# Designing a minibinder for a STAS domain-containing protein

The target is a STAS domain-containing protein: MRDNDLRPVITASWPPPPAGHGLKRGTDGLVLAELHGEIDLATAHQLRSWLDSLVALAAPAYVVDLRPVSFVDSTGLNLLLRLRRRVLEGGGTFSVLCAPDTRRLLWAHGTLDVFDPATPCEEPAGG

The starting binder is: GKKYKAKPVYVDESDPNYVIVIVKVTFKGRAVFKIFRVYKDGSVQLLNGELNPVMKKIAKYLKENIEEIKEKSRNGEKNKEKEIEN

Folding the sequences together gives this model.
């Protein structure tokens, strides 16, 4: 019996990030996407395609590092919201890593609670 | 008390002033990933949530073990799970 699997196996490589962005992984299947520069209408299409390919990995956890992002508009925010929704639908966890400037942008767009919520998976500080 | 498991799964030393450590925190078979910033002076900040008693104990563990955690990450070695009781 020879091993004759003609279907592609996607586990061999992680999708390379678009120029300027980064991809790192931790142990236990953690995917860390590092986004840089401007995330807006002009840049979103290429980034969406790459992020969709990350979702296809079906990883148990995704972290998006927004510290290197200098600007995000409503298109960019919708891209991140879409990514979060798809990760959660697949049973994974989704978190962002923000610098103070990034947190102010999320706050100004009314999305801070979505991307940096007070820990719904742990009990409130009560004791 | 409640028993949690904490396992560092990613270490980022790119900033000279602090280390980012992502920790898988497991409770009753469910896991969340928590992001901590560990400063050179030993202070620790939780970046994605509130610092409750369990997270304070994880922060203390990170503070006390940060050099070992960094060294294992540099060597490609997995960190061990630490049991945390609250």
């Amino acid at each position: 019996m020879r091993d004759n699997d003609l279907r592609p196996v996607i586990t061999a490589s992680w999708p390379p990030p678009p120029a300027g962005h980064g991809l790192k992984r931790g142990t236990d299947g953690l995917v860390l996407a590092e986004l840089h520069g401007e995330i807006d209408l002009a840049t979103a299409h290429q980034l969406r395609s790459w992020l969709d390919s990350l979702v296809a990995l079906a990883a148990p956890a995704y972290v998006v590092d927004l510290r290197p992002v200098s600007f995000v508009d409503s298109t960019g925010l919708n891209l991140l919201l879409r990514l979060r929704r798809r990760v959660l639908e697949g049973g994974g966890t989704f978190s962002v890593l923000c610098a103070p400037d990034t947190r102010r942008l999320l706050w100004a767009h009314g999305t801070l609670d979505v991307f940096d919520p007070a820990t719904p998976c742990e009990e409130p500080a009560g004791g | 008390g409640k028993k949690y498991k904490a396992k560092p799964v990613y270490v980022d030393e790119s900033d000279p002033n602090y280390v980012i450590v992502i920790v898988k925190v497991t409770f009753k078979g469910r896991a969340v990933f928590k992001i901590f910033r560990v400063y050179k002076d030993g202070s620790v900040q939780l970046l994605n949530g509130e610092l409750n008693p369990v997270m304070k104990k994880i922060a203390k563990y990170l503070k006390e073990n940060i050099e070992e955690i960094k060294e294992k990450s540099r060597n490609g070695e997995k960190n061990k799970e630490k049991e945390i009781e609250n």

Every structure and every change in binding described here is a computed prediction, with no measurement behind it.

## The binder's sheet and loops

Problem: Binder K7 forms a salt bridge with target D28, F33 rests on target L30 and A61, and N48 hydrogen-bonds to target S95. What does K7A/F33R/N48V do?

Solution: The variant scores far below the start, and no reliable bound structure emerges. Removing a charge pair and a hydrogen bond while placing arginine against a nonpolar patch could all hurt, but the effects cannot be separated.

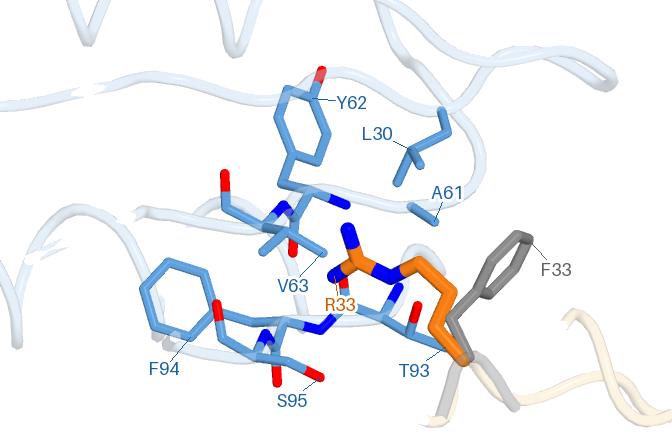
F33R overlaid on the earlier pose, with the old side chain gray, the new one orange, and target residues including L30, A61 and V63 blue. Throughout, dashed lines are the polar contacts of just the one model drawn; a bond that most other predictions lack is treated as absent in the text.

Problem: Binder I20 grazes target R67 and L97, while loop residue N52 has no lasting target contact. How does I20E/N52H fare?

Solution: It is predicted to bind far more weakly than the start. Its placement is uncertain, though the cost may lie in putting a charged glutamate near the target's nonpolar L97.

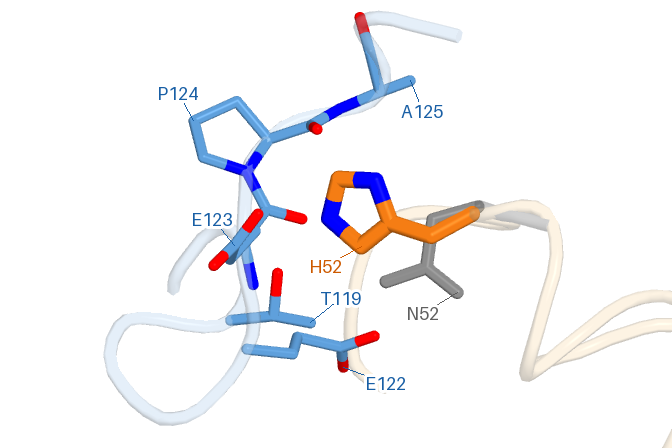
N52H overlaid on the earlier pose, with target T119, E122 and E123.

Problem: Y61, in the binder's helix, makes no steady contact, and loop residue K78 only brushes target T27. What follows from Y61W/K78E?

Solution: This variant scores far above the start and becomes the best design so far. E78 now packs against target T27, despite the like charge of target D28 nearby. W61 still has no steady target contact, and binder F33 loses its contact with target L30. These changes do not readily explain so large a gain.

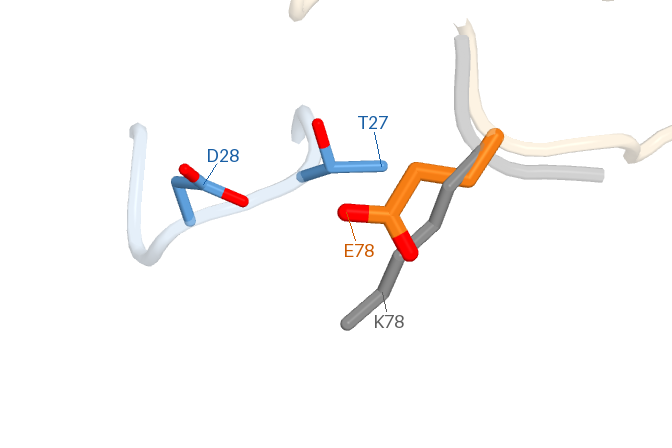
K78E beside target T27 and D28.

## Along the target's K24–L32 stretch

Problem: On the binder's first strand, V9 shares a backbone hydrogen bond with target T27 and packs against T27 and D28. Its neighbour Y10 covers target K24, G26, L30 and L32. What is the effect of V9T/Y10W?

Solution: The pair scores far below the best design so far. T9 retains the valine's contacts, but W10 misses target L30, which binder F33 touches again, and binder I20 leaves target L97. Tryptophan may be too bulky here, although the more polar threonine could share the blame.

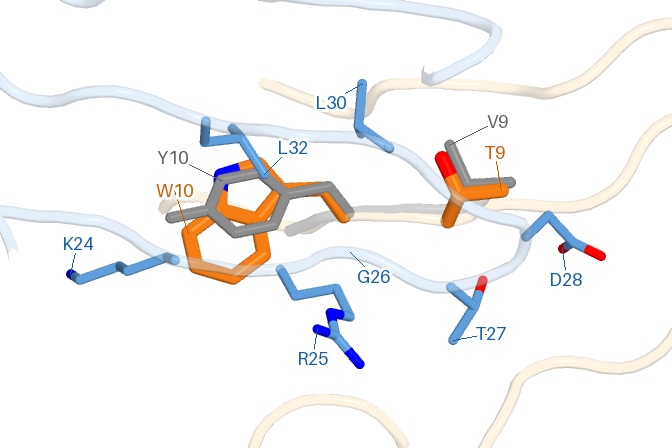
V9T/Y10W with target K24, G26, T27, D28, L30 and L32.

Problem: What if V9R alone replaces the valine that lies against target T27 and D28?

Solution: The binder is predicted to bind far more weakly. R9 makes a salt bridge with target D28 and reaches target P8, but the binder shifts and the backbone hydrogen bond to T27 disappears. Binder K7 loses D28, and Y10 loses target K24. The new charge pair seems a poor trade for the strand pairing and the existing bridge.

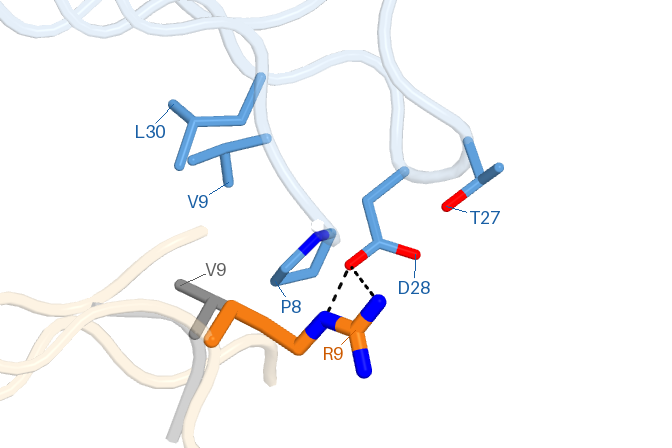
V9R with target P8, T27, D28 and L30.

Problem: The binder's own K24, on its second strand, also packs against target D28 and forms a salt bridge with it. How does K24G compare?

Solution: It scores far below the best design so far and cannot be placed reliably on the target. Glycine removes the charged side chain and tends to destabilize strands, so both the interface and the fold may suffer.

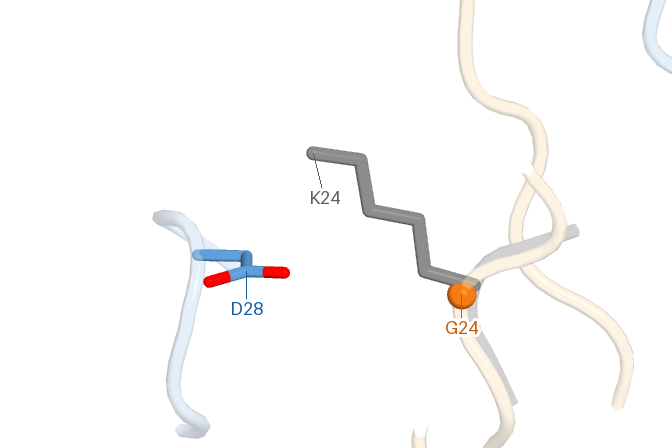
Binder K24G next to target D28.

Problem: Binder Y10 lies across target K24, G26, L30 and L32. What happens with Y10L?

Solution: Predicted to bind more tightly, this variant becomes the best design so far. L10 touches the same target residues. Binder V9 now reaches target L30, and binder D12 gains a salt bridge with target K24 while nearing the like-charged E34. The smaller leucine probably suits the target's leucine patch and lets the strand settle.

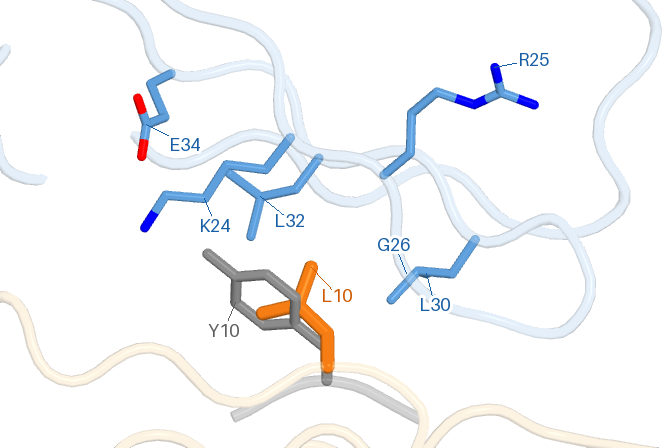
Y10L with target K24, G26, L30, L32 and E34.

## The nonpolar face and its rim

Problem: Binder L10 sits on the patch around target L30 and L32, I20 on target L97, and F33 on target L30 and A61. Where does L10M/I20L/F33N land?

Solution: It scores far below the best design so far, with no dependable binding arrangement. The first two substitutions stay nonpolar, so suspicion falls on the small, polar asparagine replacing a ring, though no substitution is tested alone.

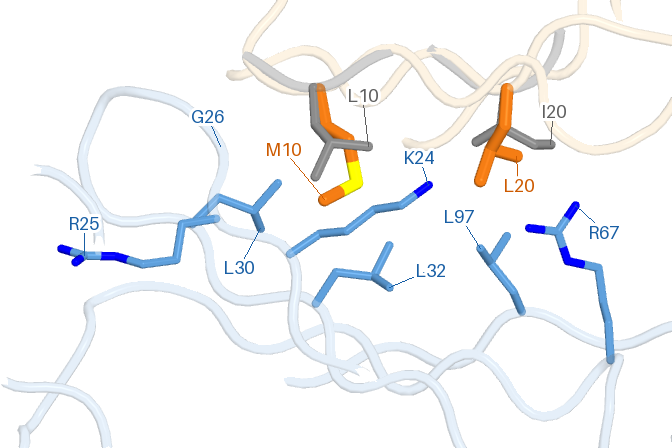
L10M/I20L overlaid on the earlier pose, with target K24, L30, L32, R67 and L97.

Problem: Binder K24 pairs with target D28, and I35 on the third strand contacts target V63. What comes of K24Q/I35V?

Solution: The variant is predicted to bind far more weakly, and its position on the target is unresolved. Glutamine cannot form the salt bridge, which fits the K24G result, but the shorter valine may also cover V63 less well.

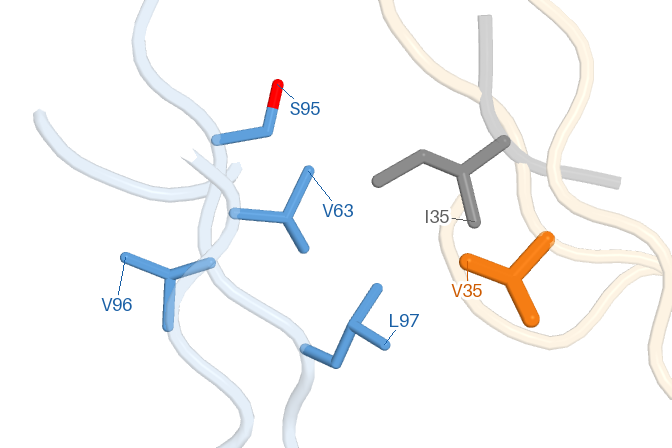
I35V with target V63, S95 and L97.

Problem: Binder F33 touches target L30 and A61, whereas loop residues D15 and D41 have no steady partners on the target. How does D15Y/F33W/D41G perform?

Solution: It scores above the best design so far and takes its place. The binder shifts, with Y15 against target R67 and W33 against target P60, A61 and T93. Binder Y18 and R37 now meet target P120, and R37 hydrogen-bonds to the backbone of target C121. Broader aromatic packing plausibly helps, though the credit belongs to the set.

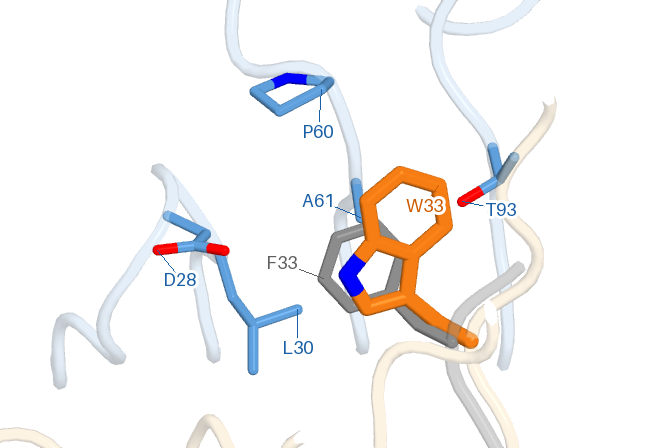
F33W with target L30, P60, A61 and T93.

## Polar contacts and the periphery

Problem: Binder D12 forms salt bridges with target K24 and R67, but also lies near the target's acidic E34 and D65. What does D12Q do?

Solution: This variant scores far below the best design so far. Q12 hydrogen-bonds to target E34 and R67, while binder Y18 and R37 lose their contacts around target P120 and C121. The aspartate's salt bridges apparently outweigh any repulsion from the nearby acids.

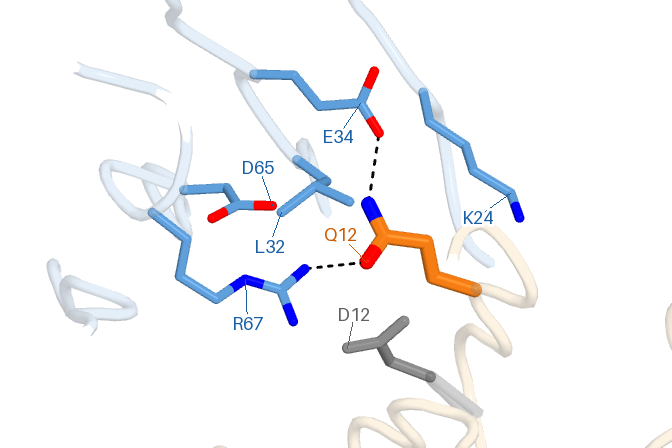
D12Q among target K24, E34, D65 and R67.

Problem: Neither R30 on the binder's third strand nor K57 in its helix touches the target consistently. What is expected of R30I/K57L?

Solution: It is predicted to bind far more weakly. The new residues make no steady contact either, and binder V9 loses its packing against target T27 and L30. An indirect effect on the fold is possible, but the contacts leave the cause unclear.

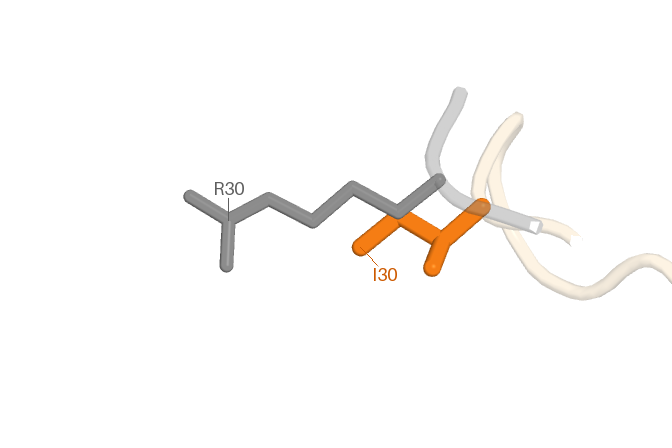
R30I, with no target residue near enough to be drawn.

Problem: Binder K24 holds its salt bridge to target D28, and N48 now only skims target S95. How does K24Y/N48H fare?

Solution: The pair scores far below the best design so far and yields no trustworthy complex. Histidine may contribute, but the missing positive charge is common to every variant that replaces binder K24.

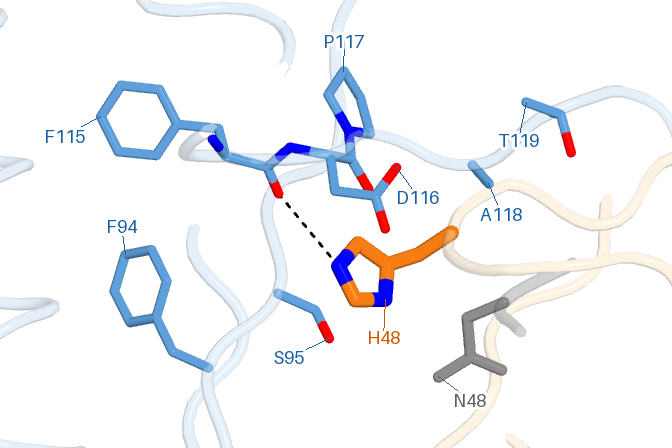
N48H with target S95, D116, A118 and T119.

## Around target R67 and P120

Problem: Binder P8 lightly touches target T27, E13 has no steady contact, and Y15 leans on target R67. What results from P8V/E13D/Y15E?

Solution: The variant scores below the best design so far. V8 and D13 engage the target no more than their predecessors, and E15 hardly reaches R67. The binder shifts, and its Y18 and R37 lose their contacts around target P120 and C121. A ring may serve better here than an opposite charge, though the other substitutions cloud the comparison.

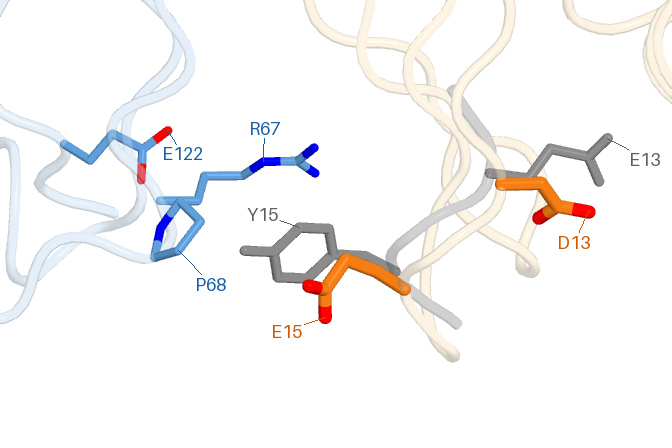
E13D/Y15E with target R67, P68 and E122.

Problem: Binder R37 packs against target P120 and hydrogen-bonds to the backbone of C121. What does R37A change?

Solution: It scores about level with the best design so far, which keeps R37. A37 scarcely reaches P120, and binder K7 and V9 lose some packing. However, binder Y39 picks up target C121, and binder L47 picks up target T119. These contacts may compensate, suggesting that the arginine is dispensable.

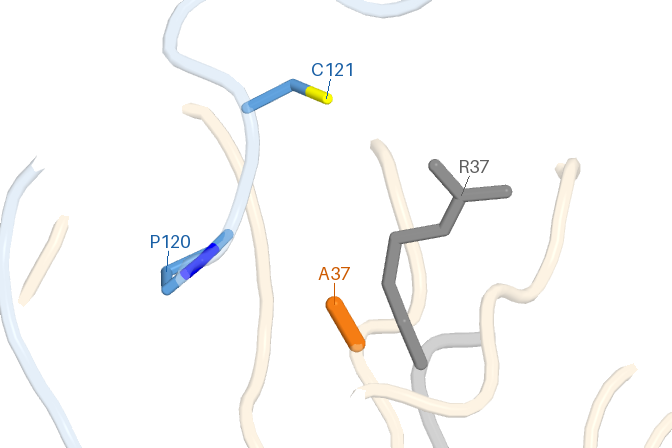
R37A beside target P120 and C121.

Problem: Binder Y18 hydrogen-bonds to target R67 and rests on target P120. How does Y18F compare?

Solution: The variant is predicted to bind far more weakly. F18 only grazes R67 and leaves P120, and binder I20 loses target L97, although binder Q45 gains target C121. Since only a hydroxyl is removed, its hydrogen bond probably helps position this part of the binder.

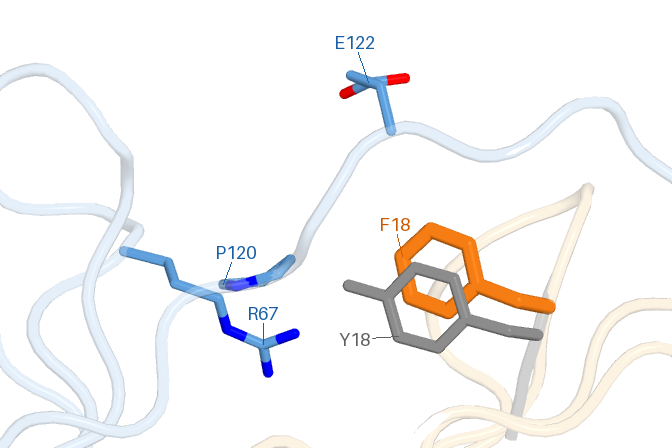
Y18F with target R67, P120 and E122.

## The whole interface

The best design overall carries Y10L/D15Y/F33W/D41G/Y61W/K78E and scores far above the start: GKKYKAKPVLVDESYPNYVIVIVKVTFKGRAVWKIFRVYKGGSVQLLNGELNPVMKKIAKWLKENIEEIKEKSRNGEENKEKEIEN

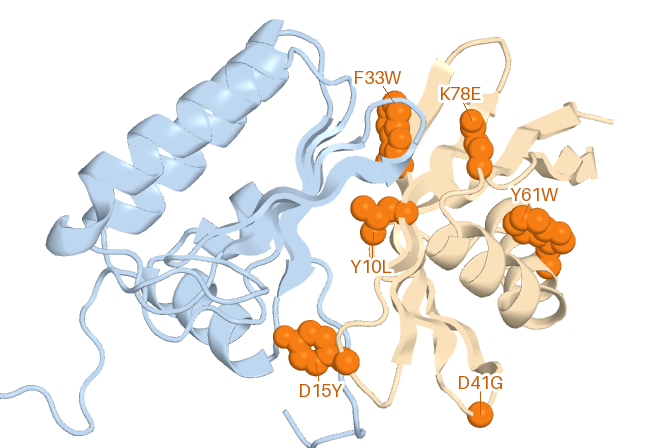
The final complex, with the target pale blue, the binder pale orange, and side chains that differ from the start as orange spheres.

The predictions favor a binder whose first strand pairs with the target backbone, with V9 against target T27 and a moderately sized nonpolar L10 on target L30 and L32. Binder I20, I22, W33 and I35 extend this nonpolar surface over target L97, V63, A61 and P60, though their individual contributions are untested.

Around that surface, the favored binder offers lysines at 7 and 24 to target D28, an aspartate at 12 to target K24 and R67, and a tyrosine hydroxyl at 18 to target R67. A ring at 15 may add support, while position 37 tolerates alanine. Y61W/K78E is favored as a pair, for unclear reasons.

The predictions argue against neutralizing binder D12 or K24, removing the hydroxyl of Y18, or putting arginine at 9. Less directly, they disfavor tryptophan at 10, charged or small polar side chains at 20 and 33, and making R30 and K57 nonpolar together, even though neither steadily touches the target.